Biochemist: How does a binder cover a helical surface where leucine, valine, alanine and tryptophan lie among lysines and glutamines, without stranding polar groups away from water? That is the problem posed by this site on a GYD domain-containing protein from Bradyrhizobium archetypum.

The target sequence is: MKYVLLGNLSPEWASKQSERIGKAKAKLDKLGIKVESIHYTQGYYDFVDIVDAPNEQAMLAFSVWYATQGLGRVQSMPAFDAESFEAAVKDATG

The starting design, a 90-residue minibinder, is: HLTEEEQVEQLIDDEIDKILAQSARAQKKMKRKLKKTKSKKKRRKIERAYRKESRKAAKVFLKNMPGLGDEQKAARARAAAKSGGKGKKN

Predicted structure:
């Protein structure tokens, strides 16, 4: 299942990109979460990732773990491709 | 031999392992039940049971997670409840 991650980096880790990424990657691998893309953003959020996760519990575990490590905050949102979204709209309106 | 920090990390990993194991079992059970029925009504009931079980597991996970403040636990619990109980507002 695809998810959009919106994150904020703690000031402590913002300048330690290599260390932070390595730590997060190891946990993502353990959770079975595959990263499709990573973008660093300007504005309220510091990064936006597209990932594929086995279920919502894996995403919960990652977001909570991220906070316990002091790395920052991660919000996760289930994401749907256009086909899946159109099918859901058709069901709701039909 | 473990430092206090290492003991906390182990507790975090243990809780993560527990919820991953629970989610794997719950998904397997749901998939097995869905293979046995084509009824749209029965399939929705099976999916609701899975979401309810997942919500309960998320609450236990958050309750037992060390190093999380009460505000963070409340915010995560609200998010987990919303995610586990997907409903359309009409």
């Amino acid at each position: 299942m695809k998810y959009v991650l919106l994150g904020n980096l703690s000031p402590e880790w913002a300048s330690k990109q290599s260390e932070r990424i390595g730590k997060a990657k190891a946990k993502l691998d353990k959770l079975g979460i595959k990263v499709e893309s990573i973008h660093y953003t300007q504005g309220y959020y510091d990064f936006v990732d597209i990932v594929d996760a086995p279920n919502e519990q894996a995403m919960l575990a990652f977001s909570v773990w991220y906070a316990t490590q002091g790395l920052g905050r991660v919000q996760s949102m289930p994401a749907f491709d256009a086909e899946s979204f159109e099918a859901a709209v058709k069901d709701a309106t039909g | 031999h473990l430092t206090e920090e290492e003991q906390v990390e182990q507790l975090i990993d243990d809780e993560i392992d527990k919820i991953l194991a629970q989610s794997a079992r719950a998904q397997k059970k749901m998939k097995r039940k869905l293979k046995k029925t084509k009824s749209k009504k029965k399939r929705r009931k099976i999916e609701r049971a899975y979401r309810k079980e997942s919500r309960k597991a998320a609450k236990v996970f958050l309750k037992n997670m060390p190093g999380l403040g009460d505000e963070q636990k409340a915010a995560r619990a609200r998010a987990a409840a919303k995610s586990g109980g997907k409903g359309k507002k009409n």

Structural biologist: All the structures and binding outcomes we discuss are computed, and none is measured. The binder presents two helices. Helix 1 mixes hydrophobic and polar contacts, while helix 2 lies against the target's Leu60, Ala61, Val64 and Thr68.

Biochemist: What does L20W do in the binder's helix 1?

Structural biologist: Predicted affinity is lower than for the start. Leu20 rests against the target's Leu31 and Ala58, whereas the mutant has no reliable placement. The indole may be too bulky for that space. The start remains the working design.

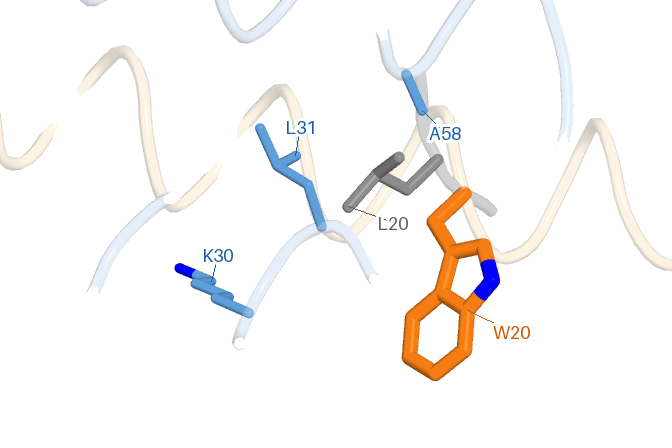
L20W laid onto the earlier design's pose, with the old side chain gray, the new one orange, and target Lys30, Leu31 and Ala58 blue. Throughout, dashed lines are the polar contacts of just the one model drawn; the description keeps to bonds found in a majority of the models.

Biochemist: And L20M together with F61I in helix 2?

Structural biologist: That mutant is predicted to bind worse and is set aside. It alters both Leu20's contact and Phe61's seat on the target's Leu60, Ala61 and Val64. Both replacements are hydrophobic, so shape may matter, but without a dependable pose I cannot apportion the loss between them.

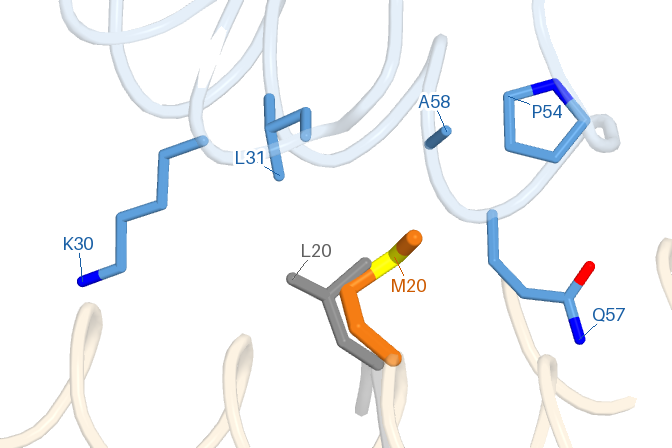
L20M near target Lys30, Leu31, Pro54, Gln57 and Ala58.

Biochemist: What about L62K in helix 2?

Structural biologist: Predicted binding is essentially unchanged. Leu62 only grazes the target's Val64, and lysine brushes Leu60 and Val64, suggesting little packing is at stake. Elsewhere, the binder's Gln27 loses its hydrogen bonds to target Asn55 and the Pro54 backbone. The working design stays as it is.

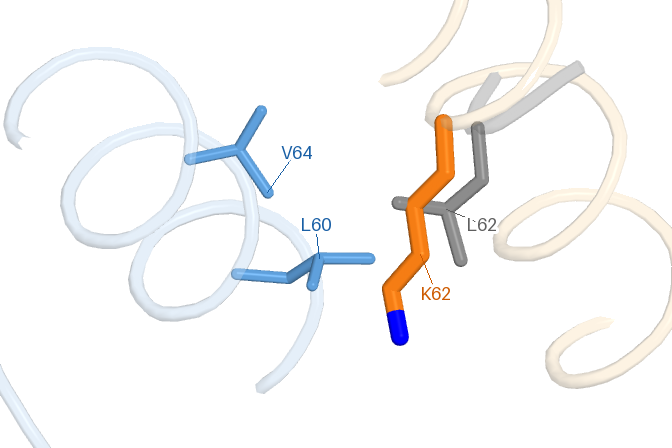
L62K beside target Leu60 and Val64.

Biochemist: How do E9Q and I19F fare together in helix 1?

Structural biologist: The modelled interface improves, and this becomes the working design. Gln9 keeps the hydrogen bond that glutamate makes to target Gln69. Ile19 lies against target Gln57, while Phe19 also reaches Leu60. The pose shifts: binder Leu20 leaves target Leu31 and meets Gln57, binder Ile16 leaves Ala61, and binder Asp17 loses its salt bridge to Lys30. The ring's wider coverage is a plausible cause, but neither edit is tested alone.

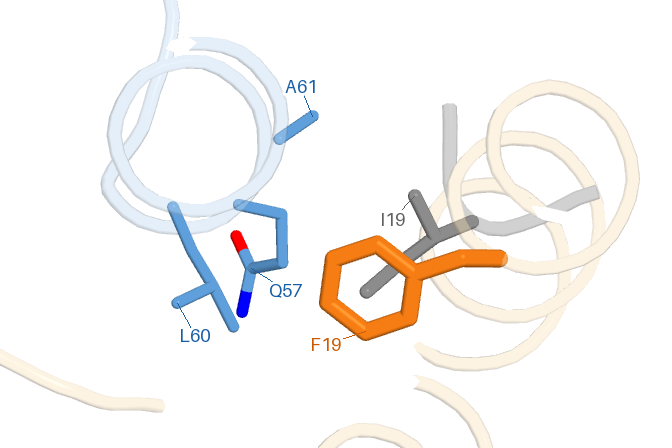
I19F with target Gln57, Leu60 and Ala61.

Biochemist: What happens with I12L in helix 1?

Structural biologist: Predicted affinity is far lower, so isoleucine stays. Ile12 sits against the target's Thr68, and the leucine mutant cannot be placed with confidence. Since the two are isomers, I suspect the position of the branch determines the fit.

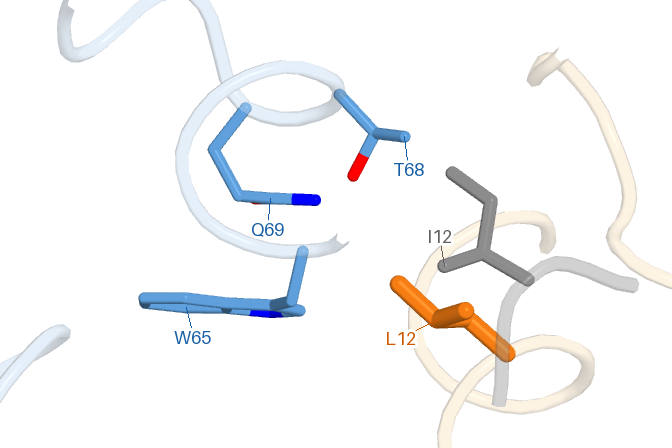
I12L near target Trp65, Thr68 and Gln69.

Biochemist: And P66Y in helix 2?

Structural biologist: It is predicted to bind better and joins the working design. Pro66 skims target Thr68, yet Tyr66 has no consistent partner, so its own contacts do not explain the gain. The pose moves, letting binder Arg76 hydrogen-bond to the target's Gln69 backbone, though near the like charge of Lys23. Proline lacks a backbone amide hydrogen, so replacing it may let the helix settle differently.

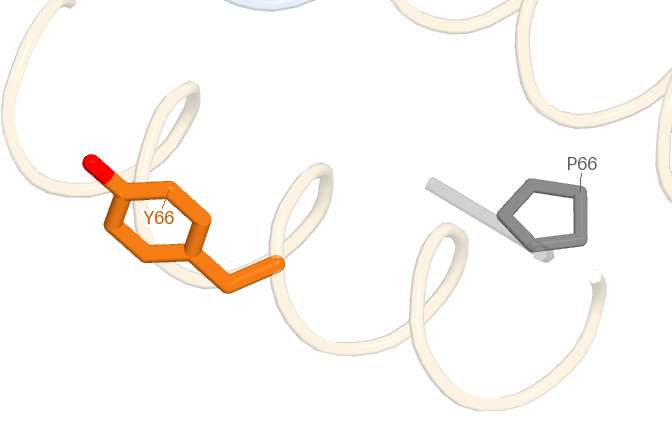
P66Y, with the old binder laid onto the new pose and no target residue close enough to draw.

Biochemist: What does L62K do on this background?

Structural biologist: Here predicted affinity is higher, and the edit is kept. Leu62 makes only glancing contact with target Leu60 and Val64, whereas Lys62 settles against Leu60. The binder's Met65, Tyr66 and Gln72 gain contacts with target Trp65, Val64 and Gln69, respectively, although binder Phe61 leaves Leu60 and Arg76 loses its hydrogen bond. Lysine's methylenes may cover the hydrophobic edge while its charge stays solvated. Given its earlier neutrality, the benefit seems to depend on the intervening edits.

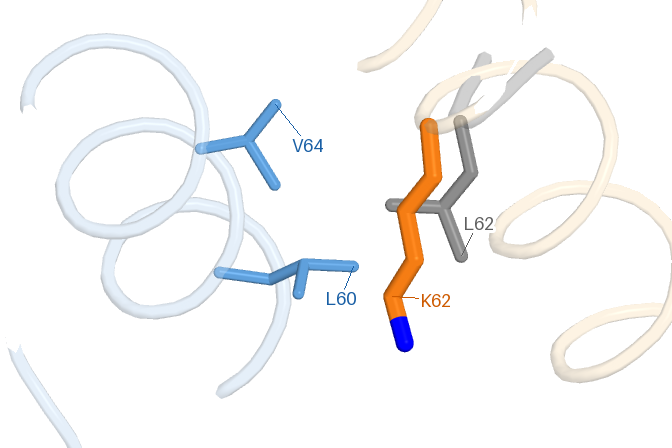
L62K alongside target Leu60 and Val64.

Biochemist: How about S23L in helix 1?

Structural biologist: Predicted binding is sharply reduced, and serine stays. Ser23 fits against the target's Gln57, while the mutant yields no trustworthy arrangement. Leucine may crowd a close approach to this polar residue.

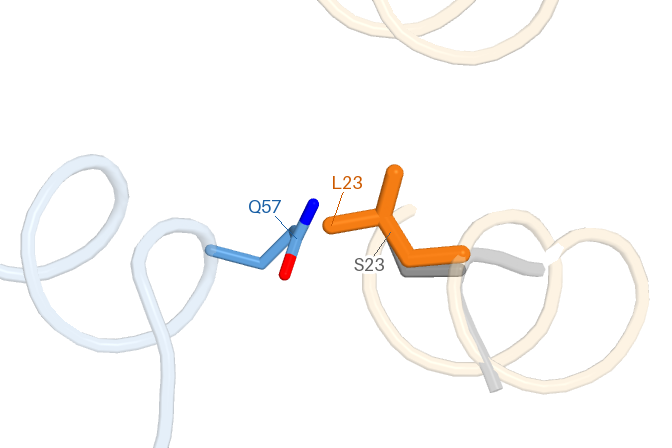
S23L laid onto the earlier design's pose, beside target Gln57.

Biochemist: What follows from A58L in the binder's helix 2?

Structural biologist: The modelled interface deteriorates greatly, so the edit is dropped. Alanine scarcely reaches target Leu60, whereas leucine presses against it. Binder Phe19 exchanges target Leu60 for Ala61, and binder Lys62 replaces Tyr66 against Val64. These contacts do not clearly explain so large a loss, though leucine may intrude on space its neighbours use better.

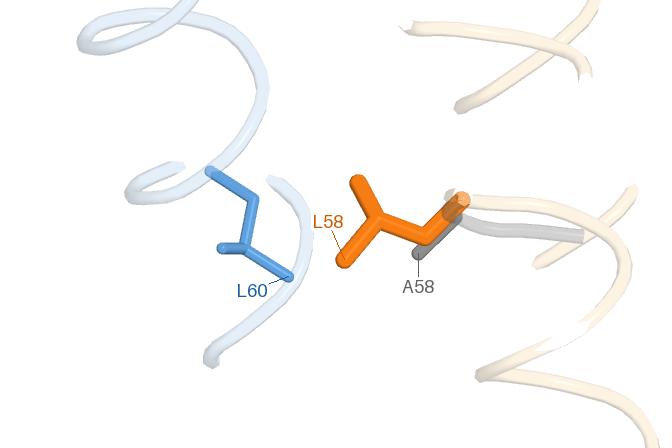
A58L next to target Leu60.

Biochemist: And F61I by itself?

Structural biologist: This mutant is predicted to bind far worse than the working design, so phenylalanine stays. Its ring covers target Ala61 and Val64, while isoleucine merely brushes Leu60 and Val64. Binder Tyr66 also leaves Val64, and Gln72 loses its hydrogen bond to target Gln69. A shorter, branched side chain probably cannot span this patch as the flat ring does.

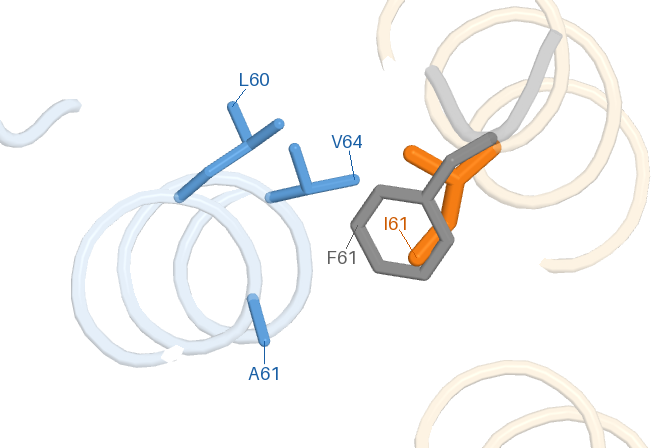
F61I with target Leu60, Ala61 and Val64.

Biochemist: What about M65R with R76S, both in helix 2?

Structural biologist: Predicted affinity is much lower, and neither is kept. Met65 nestles among target Val64, Trp65 and Thr68, while Arg76 lies near target Lys23. No credible pose emerges for the mutant. Putting a charge into methionine's largely nonpolar setting could outweigh any relief of repulsion at position 76, but the pair does not separate those effects.

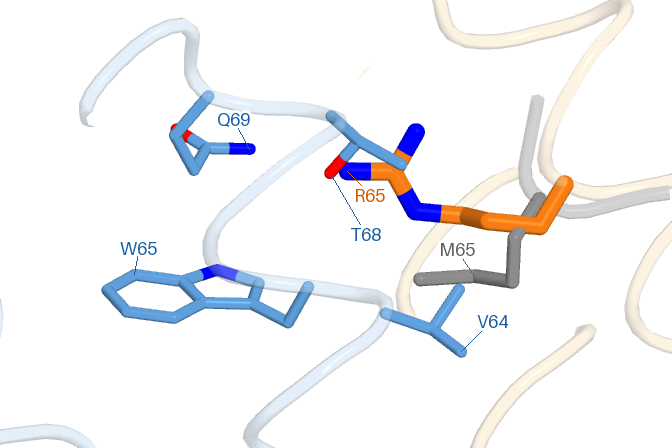
M65R laid onto the earlier design's pose, near target Val64, Trp65, Thr68 and Gln69.

Biochemist: How does D13S fare in helix 1?

Structural biologist: Predicted binding is about the same, and the working design keeps aspartate. Asp13 forms a salt bridge with target Lys27, whereas serine finds no lasting partner. The ion pair may barely repay the cost of taking its charges partly out of water.

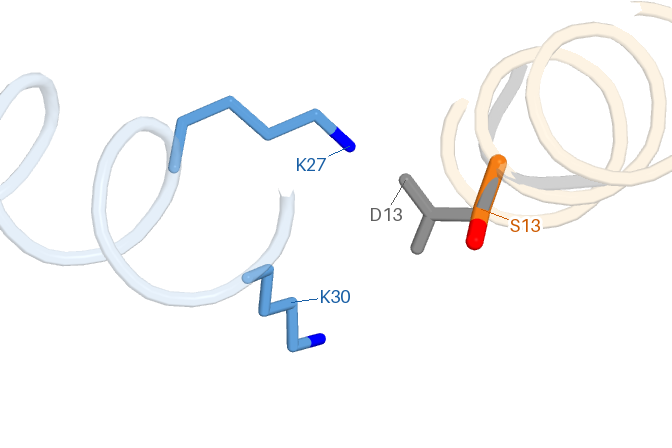
D13S near target Lys27 and Lys30.

Biochemist: What does M65I do?

Structural biologist: Predicted binding is greatly reduced, so it is not adopted. Methionine's fit against target Val64, Trp65 and Thr68 gives way to an uncertain pose. Hydrophobicity alone seems insufficient: isoleucine branches near the backbone and lacks methionine's reach and flexibility.

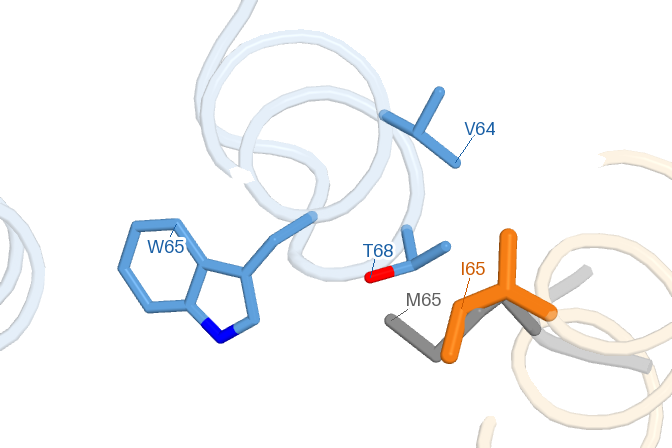
M65I beside target Val64, Trp65 and Thr68.

Biochemist: And M65H?

Structural biologist: It too is predicted to bind far worse, and methionine stays. Again there is no dependable pose to inspect. Histidine is rigid and polar, arginine charged and isoleucine branched, so I infer that this spot prefers a chain that is at once slender, flexible and nonpolar.

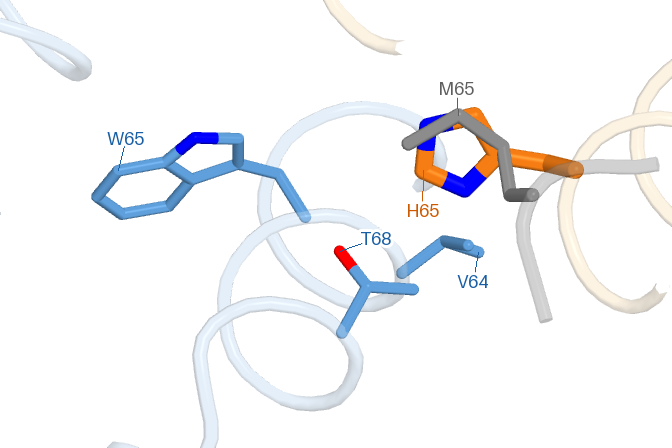
M65H beside target Val64, Trp65 and Thr68.

Biochemist: What happens with Q72H in helix 2?

Structural biologist: Predicted binding is improved, and the edit enters the working design. Gln72 hydrogen-bonds to target Gln69, whereas His72 bonds to the backbone of Thr68. Binder Phe61 regains target Leu60, and binder Arg76 forms a salt bridge with Glu12. The stiffer imidazole may hold this part of the helix in a more favorable position.

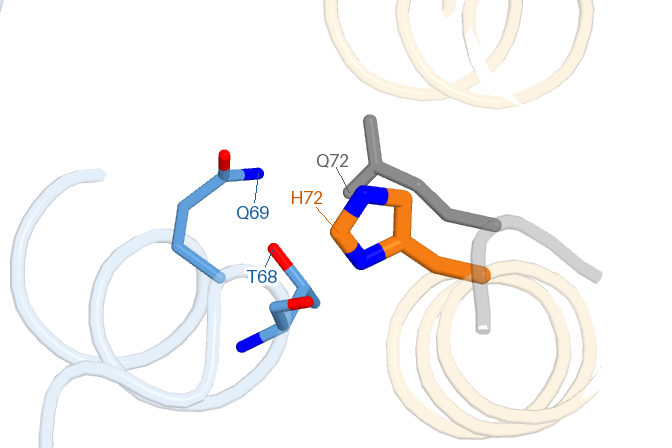
Q72H with target Thr68 and Gln69.

Biochemist: How about R76M in the same helix?

Structural biologist: Predicted affinity is effectively unchanged, so arginine is retained. Its salt bridge to target Glu12 disappears, and methionine makes no persistent contact. That suggests the bridge contributes little and is unlikely to be the main reason for the gain with His72.

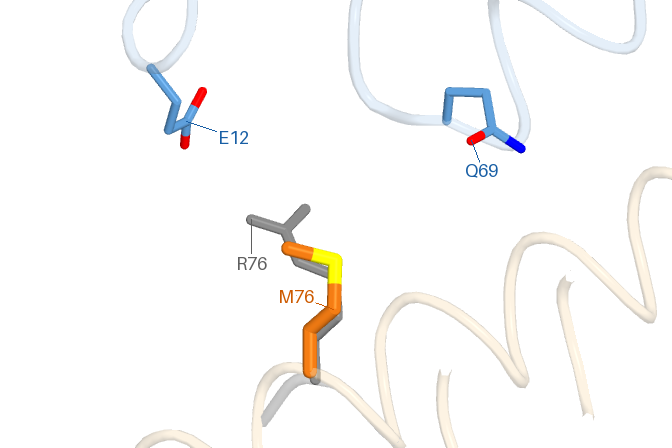
R76M near target Glu12 and Gln69.

Biochemist: Which design ranks best overall?

Structural biologist: The working design carrying E9Q, I19F, L62K, P66Y and Q72H. It is predicted to bind far better than the start, with a confidently modelled interface.

Its sequence is: HLTEEEQVQQLIDDEIDKFLAQSARAQKKMKRKLKKTKSKKKRRKIERAYRKESRKAAKVFKKNMYGLGDEHKAARARAAAKSGGKGKKN

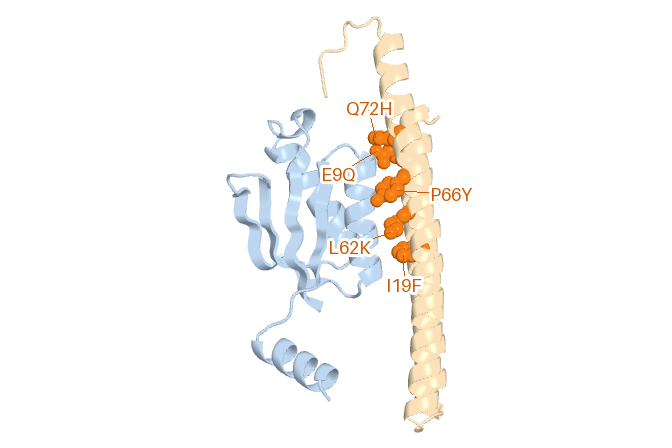
The whole final complex, with the target pale blue, the binder pale orange and side chains that differ from the start as orange spheres.

Biochemist: So what does this target want from a binder?

Structural biologist: The predictions favor closely fitted nonpolar cover over the target's Leu60, Ala61, Val64, Trp65 and Thr68. On binder helix 2, that means an aromatic ring at 61 and flexible methionine at 65, bordered by Lys62 and Tyr66, with His72 hydrogen-bonding to the target backbone.

On helix 1, they favor Phe19 across target Gln57 and Leu60 together with Gln9 at target Gln69, although these are assessed only as a pair. Binder Ile16 covers target Trp65 but is never varied. Leucine is preferred to tryptophan at binder position 20, and isoleucine to leucine at 12, even though Ile12 is not among the final design's main contacts.

The predictions argue against leucine's bulk at the small binder positions 23 and 58, against trading the ring at 61 for isoleucine, and against charged, branched or polar replacements at 65. The salt bridges from binder positions 13 and 76 each appear dispensable, so the shape of the packing residues deserves attention first.